The target was a YlxR family protein from an Anaerolineae bacterium: MAKKKHIPQRTCIGCRTVKSKRDMIRIVRTPAQTLIIDSTGKANGRGVYVCTETQCLEKGLKKERLAQALKITPSDEVVAQLFRSVHDELSKA

The starting binder was a nanobody (VHH): QVQLVESGGGLVQAGGSLRLSCAASGFTISTYITHWYRQAPGKEREWVAAIGASEGITHYADSVKGRFTISRDNAKNTVYLQMNSLKPEDTAVYYCNVFNASRSRGRANYWGQGTQVTVSS

The site was mostly helical. Binder Ile33, His35, Ala50 and His59 surrounded target Phe83, while binder Phe99 lay against target His87, Leu90 and Ser91. The backbone of the binder's CDR2 loop hydrogen-bonded to target Glu58, and Arg107 in its CDR3 loop to the backbone of target Leu90. Numbering is sequential along each chain and follows no antibody scheme. Each variant's structure and change in binding were predicted by computer, not measured.

Trial 1 changed binder Gly52 to His and Ala101 to Gly, which was computed to be unfavorable. Gly52 had only grazed target Glu58, while Ala101 had rested on target Leu90. The variant could not be placed reliably on the target, so its contacts offered no explanation.

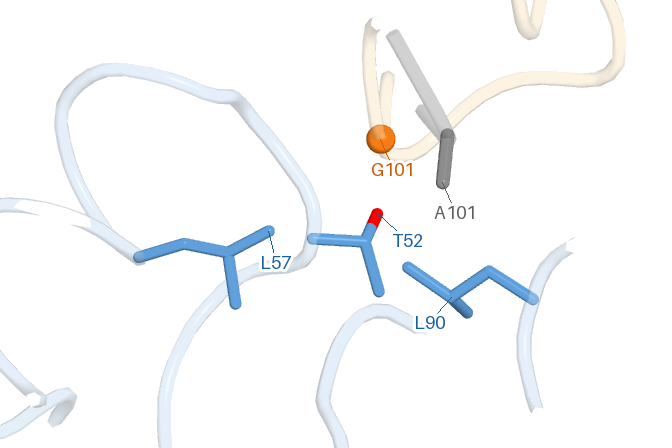
Binder Ala101 to Gly near target Thr52, Leu57 and Leu90, with the old side chain gray, the new one orange and target residues blue. In every panel, a dashed line is a polar contact in that particular model; the discussion ignores those that don't recur across predictions.

In trial 2, binder Ile33 to Tyr with Arg105 to Lys was computed to be strongly unfavorable. Ile33 had fitted against target Thr54 and Phe83, whereas Arg105 had no lasting contact. No dependable binding position emerged, possibly because tyrosine was too bulky for the space isoleucine had filled.

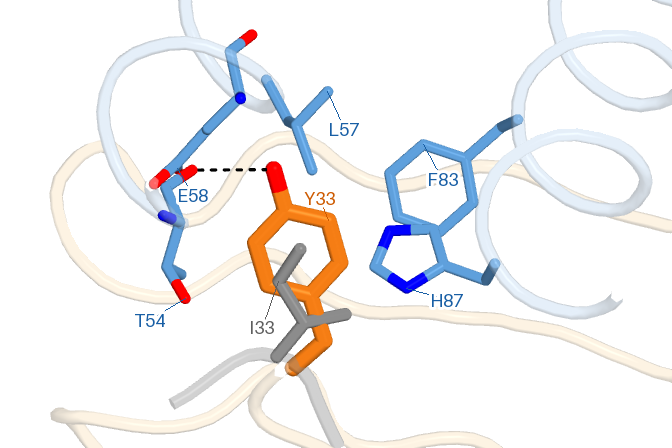
Binder Ile33 to Tyr among target Thr54, Glu58, Phe83 and His87.

Trial 3 combined binder Gly52 to His with Ser54 to Ile and was computed to be strongly favorable. Where glycine had offered no side chain, the histidine ring lay against target Glu58 and Phe83. Ile54 kept the backbone hydrogen bond to target Glu58 and added contact with target Gln55, so both replacements plausibly helped by covering more surface. Elsewhere, binder Lys65 gained a salt bridge to target Glu77, and binder Ala101 left target Leu90 for a backbone hydrogen bond with target Thr54, which lost its bond to binder Asn100. This became the best design so far.

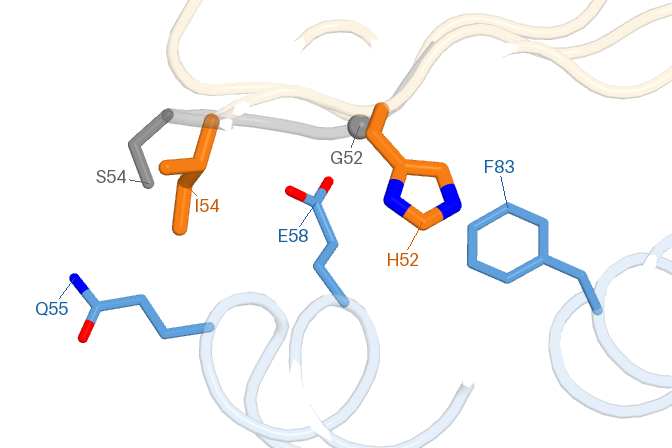
Binder Ser54 to Ile and Gly52 to His beside target Gln55, Glu58 and Phe83.

Binder Arg107 to Trp and Asn109 to Tyr, in trial 4, were computed to be highly unfavorable. Arg107 had both leaned on target Leu90 and hydrogen-bonded to its backbone, while Asn109 had skimmed target His87 and Ser91. The variant's placement was uncertain, but a rigid tryptophan may have been unable to copy arginine's flexible reach.

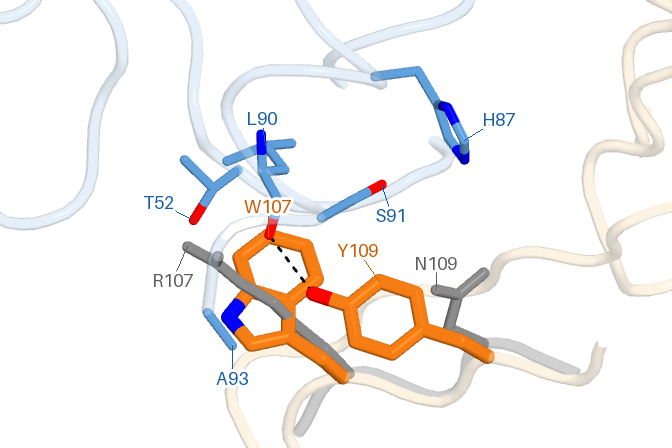
Binder Arg107 to Trp and Asn109 to Tyr near target His87, Leu90 and Ser91.

Trial 5 changed binder Asn100 to Arg and Arg107 to Gln, and the pair was computed to be strongly unfavorable. Position 100 remained in marginal contact with target Thr54. The shorter Gln107 lost the hydrogen bond to target Leu90 and scarcely reached that residue. This loss probably outweighed a new hydrogen bond from binder Asn109 to target Ser91.

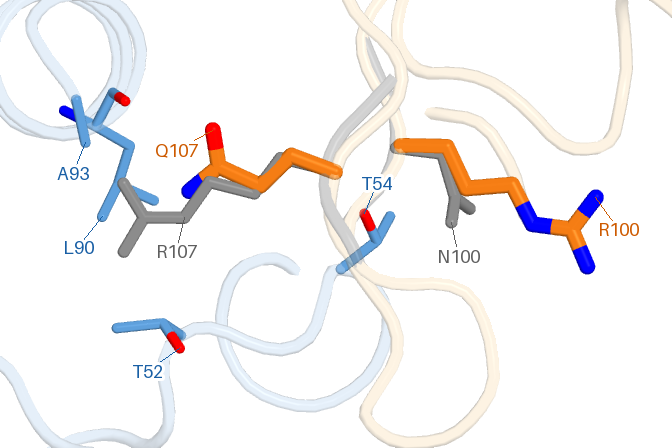
Binder Arg107 to Gln and Asn100 to Arg near target Thr54, Leu90 and Ala93.

For trial 6, binder His52 to Gly with Ser102 to Arg was computed to be unfavorable. Removing the ring gave up target Phe83 and most contact with target Glu58, and the salt bridge from binder Lys65 disappeared. Position 102 only brushed target Glu53 before and after, making the missing histidine the likelier cause.

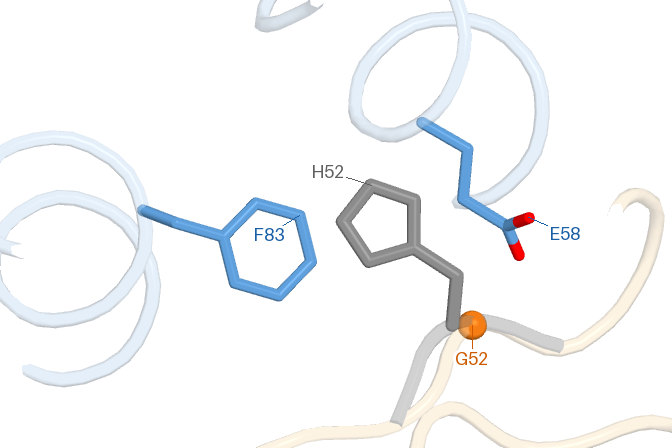
Binder His52 to Gly beside target Glu58 and Phe83.

The replacements of trial 7, binder Phe99 to His and Asn109 to Thr, were computed to be very unfavorable. Phe99 had covered target His87 and Leu90, while Asn109 had been peripheral. No reliable complex was predicted, perhaps because a smaller, more polar ring suited the target's leucine less well.

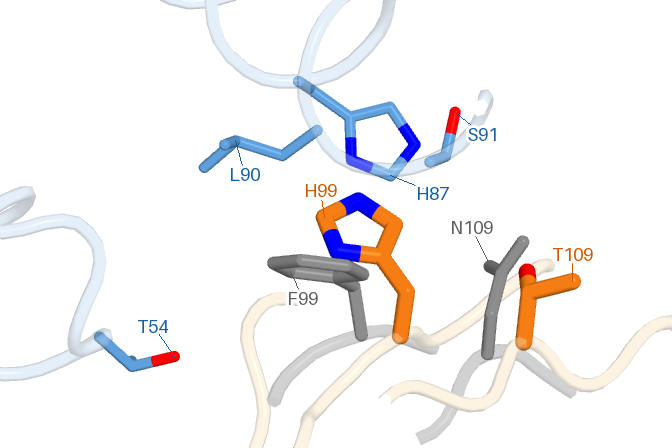
Binder Phe99 to His and Asn109 to Thr, overlaid on the earlier design's pose, near target His87, Leu90 and Ser91.

Trial 8 paired binder His35 to Leu with Asn100 to Ser and was computed to be strongly unfavorable. His35 had touched target Phe83 and hydrogen-bonded to target His87, whereas Asn100 had hardly met target Thr54. A leucine side chain cannot make that bond, which may be why the variant found no convincing position.

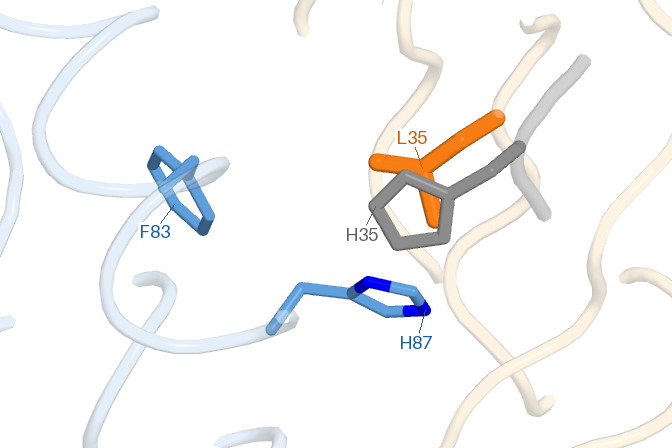
Binder His35 to Leu beside target Phe83 and His87.

In trial 9, binder Ala50 to Phe and Glu55 to Asp were computed to be roughly neutral. Phe50 extended alanine's contact with target Phe83 to target Val79 and Ala80, but binder His35 lost its packing against target Phe83 and His87. Asp55 kept the salt bridge to target Lys62 and gained a backbone hydrogen bond to target Glu58, though it also brought a like charge near that glutamate. Gains and losses apparently cancelled, and neither replacement was kept.

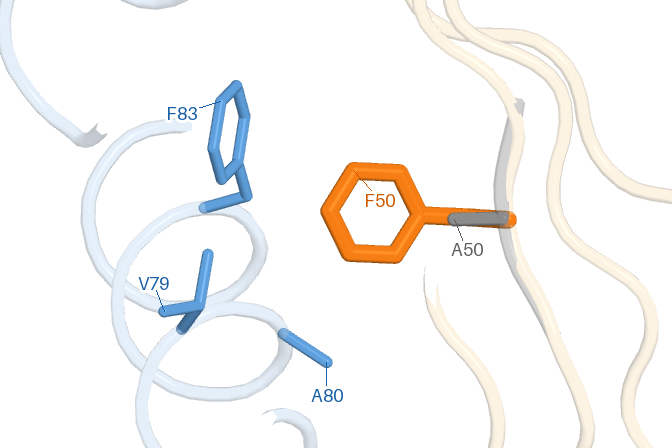
Binder Ala50 to Phe near target Val79, Ala80 and Phe83, with the old binder overlaid on the new pose.

Changing binder Ile33 to Phe and Phe99 to Ser in trial 10 was computed to be highly unfavorable. Ile33 had nestled against target Thr54, Glu58 and Phe83, and Phe99 against target His87 and Leu90. Crowding at one position and a gap at the other were both plausible, but the modelled complex was too uncertain to tell.

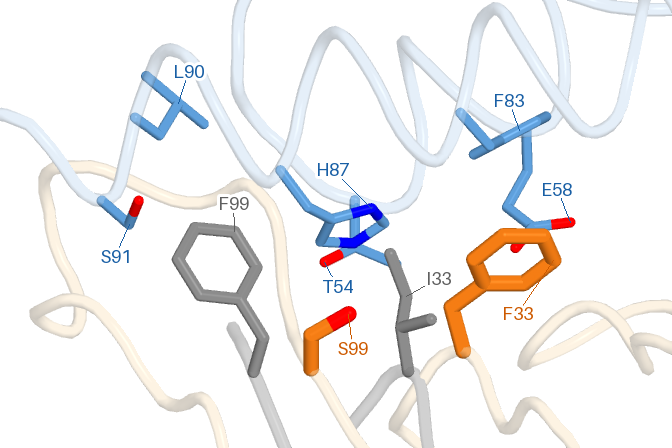
Binder Ile33 to Phe and Phe99 to Ser among target Thr54, Phe83, His87 and Leu90.

Trial 11, binder Ile33 to Ser with Phe99 to Arg, was computed to be strongly unfavorable. The hydrophobic partners of target Phe83 and Leu90 gave way to a small polar group and a charged one, and no trustworthy placement resulted. Nonpolar packing probably mattered here, although the two positions' shares could not be separated.

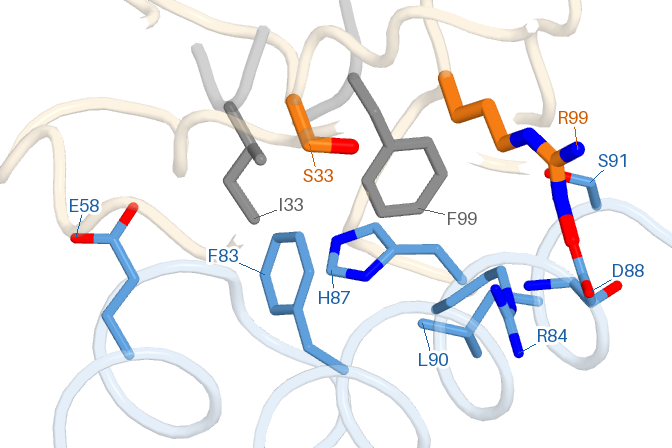
Binder Phe99 to Arg and Ile33 to Ser among target Glu58, Phe83, His87 and Leu90.

Trial 12 changed binder Glu55 to Tyr and Ala101 to Gly, which was computed to be favorable. Tyr55 traded the salt bridge with target Lys62 for broad contact across target Glu58, Lys59 and Lys62. An aromatic ring can lie along the carbon stems of such charged residues, which may have been worth more than the ion pair. Gly101 preserved alanine's backbone hydrogen bonds to target Thr54. Neither replacement was tested alone, and both were carried forward in the new best design so far.

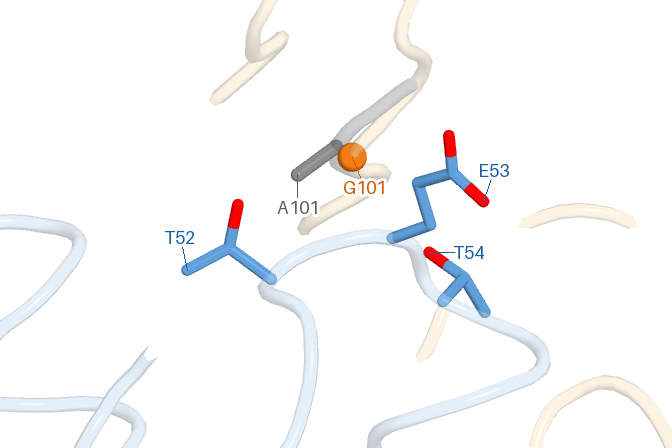
Binder Ala101 to Gly beside target Thr52, Glu53 and Thr54.

Binder Ile33 to Arg and Ala50 to Leu, in trial 13, were computed to be very unfavorable. Both original residues had bordered target Phe83. The variant had no well-defined position, so crowding or a buried charge beside that ring could only be suspected.

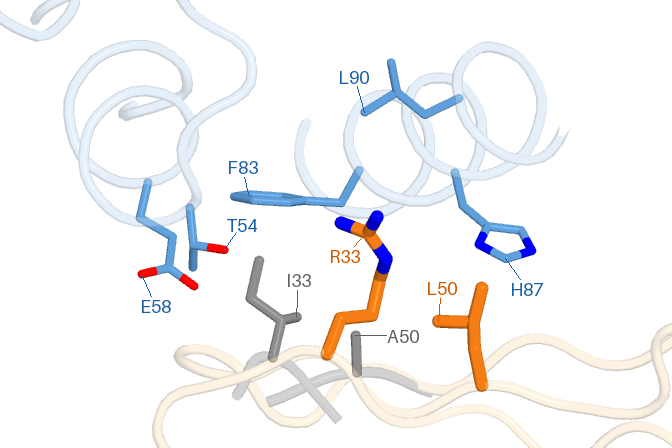
Binder Ile33 to Arg and Ala50 to Leu near target Thr54, Glu58 and Phe83.

In trial 14, binder His52 to Gly with Tyr55 to Asp was computed to be strongly unfavorable. Gly52 lost target Phe83 and barely reached target Glu58. Asp55 still touched target Glu58 and Lys62 and added a backbone hydrogen bond, but it lost target Lys59 and set a negative charge beside the glutamate. Binder His35 and Ala50 also parted from target Phe83, suggesting a wider loosening.

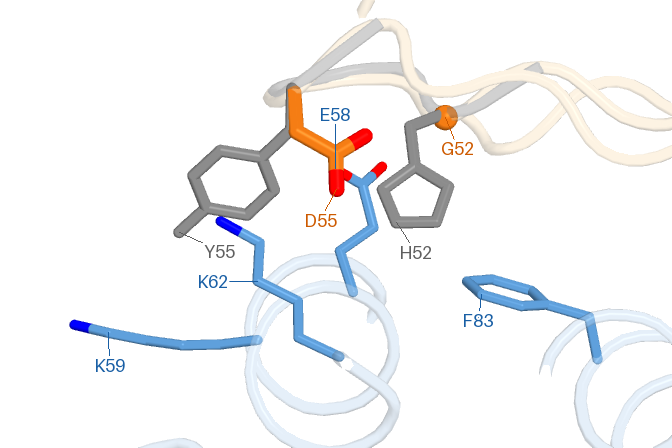
Binder Tyr55 to Asp and His52 to Gly near target Glu58, Lys59, Lys62 and Phe83.

Trial 15 introduced binder Ala53 to Ser and Arg107 to Asn, a pair computed to be highly unfavorable. The new contacts could not be modelled with confidence. Ala53 had bonded to target Glu58 through its backbone, as serine also could, so suspicion fell more on shortening Arg107, the partner of target Leu90.

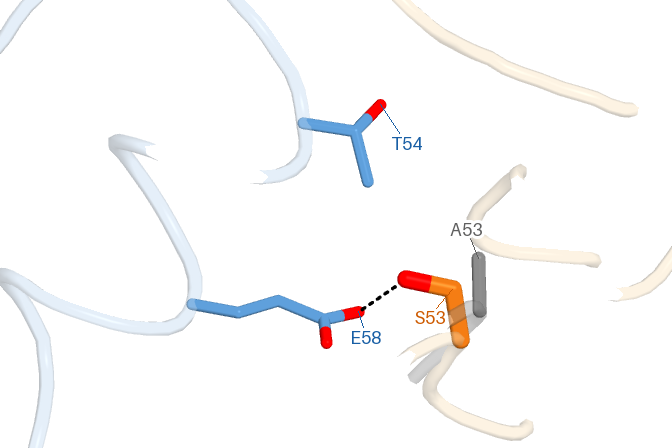
Binder Ala53 to Ser beside target Thr54 and Glu58.

With binder Ala50 to Val and Tyr55 to Leu, trial 16 was computed to be strongly unfavorable. Although larger than alanine, Val50 made no steady contact with target Phe83, and binder His35 lost that ring too. Leu55 stayed on target Glu58, adding a backbone hydrogen bond, but missed target Lys59 and Lys62. Hydrophobic character alone was apparently not enough.

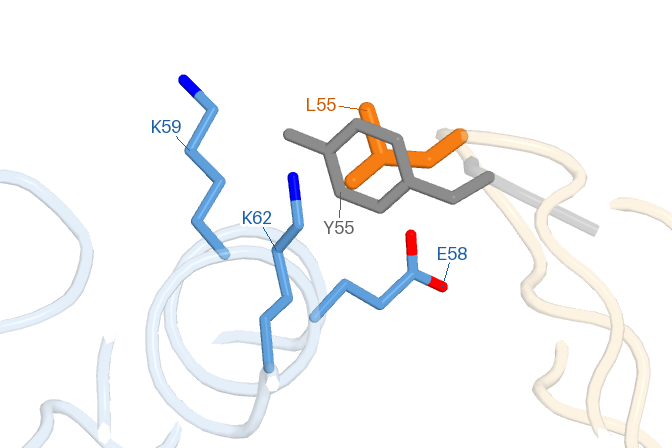
Binder Tyr55 to Leu beside target Glu58, Lys59 and Lys62.

The replacements of trial 17, binder Phe99 to Ala and Gly101 to Lys, were computed to be very unfavorable. Ala99 touched target Leu90 and Ser91 but no longer target His87. Lys101 reached target Leu90, and its backbone bonds moved from target Thr54 to target Thr52 and Glu53. Binder His35 and Ala50 lost target Phe83, so the new CDR3 contacts seemed to come at the expense of central packing.

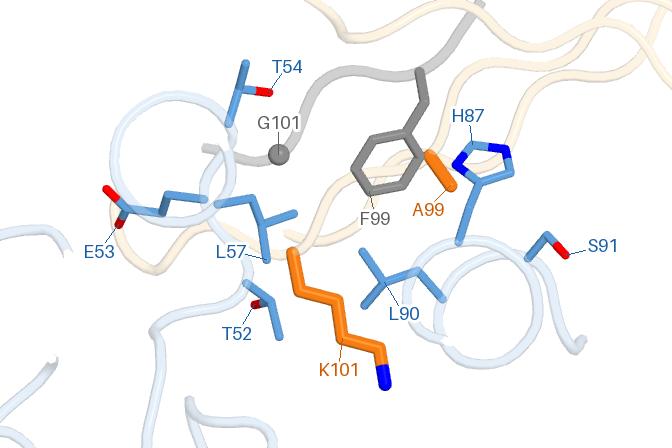
Binder Phe99 to Ala and Gly101 to Lys among target Thr52, Glu53, Thr54, His87 and Leu90.

Trial 18 returned binder His52 to Gly and Gly101 to Ala, and this was computed to be strongly unfavorable. Gly52 again lost close contact with target Glu58 and Phe83, while Ala101 rested on target Leu90 instead of bonding to target Thr54. Alanine had made those bonds after trial 3, so its methyl group alone was unlikely to explain the result.

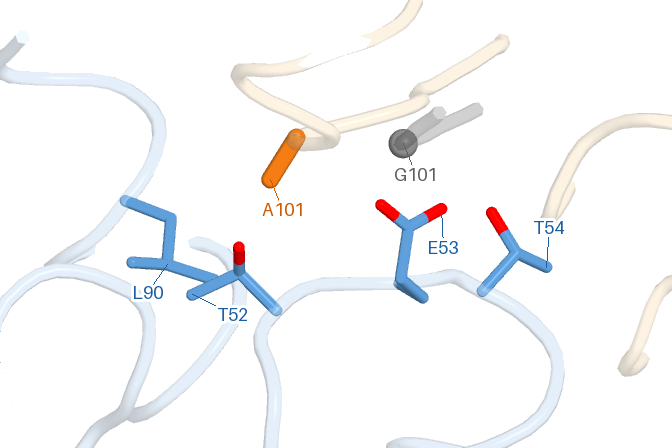
Binder Gly101 to Ala near target Thr52, Glu53, Thr54 and Leu90.

The best design overall came from trial 12: QVQLVESGGGLVQAGGSLRLSCAASGFTISTYITHWYRQAPGKEREWVAAIHAIYGITHYADSVKGRFTISRDNAKNTVYLQMNSLKPEDTAVYYCNVFNGSRSRGRANYWGQGTQVTVSS

It carried Gly52 to His, Ser54 to Ile, Glu55 to Tyr and Ala101 to Gly. Together these were computed to be strongly favorable relative to the start, and the interface was predicted with confidence.

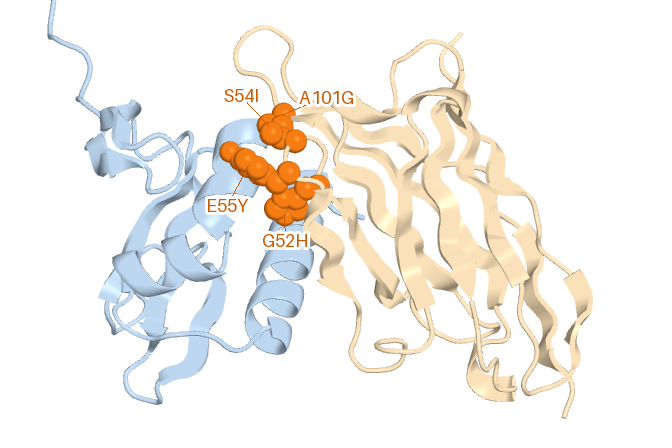
The final complex, with the target pale blue, the binder pale orange and side chains that differ from the start as orange spheres.

Because replacements always came in pairs, the needs of single positions remain inferences. The predictions favored a binder that enclosed target Phe83, His87 and Leu90, using a branched hydrophobic Ile33, a hydrogen-bonding His35 and an aromatic Phe99, with a long Arg107 reaching the backbone of target Leu90. They also favored fuller packing by CDR2 around target Glu58: a histidine ring at binder position 52, isoleucine at 54 and a broad tyrosine at 55, with the loop's backbone hydrogen bonds intact. At binder position 101, either glycine or alanine could pair with the backbone of target Thr54.

The predictions disfavored every variant that replaced binder Ile33, His35, Phe99 or Arg107, and every one that removed His52 or Tyr55 once present. Enlarging binder Ala50 brought no net gain in any pair tried. Above all, they argued against adding hydrogen bonds at the edge of the site at the cost of packing around target Phe83 or the hold on target Leu90.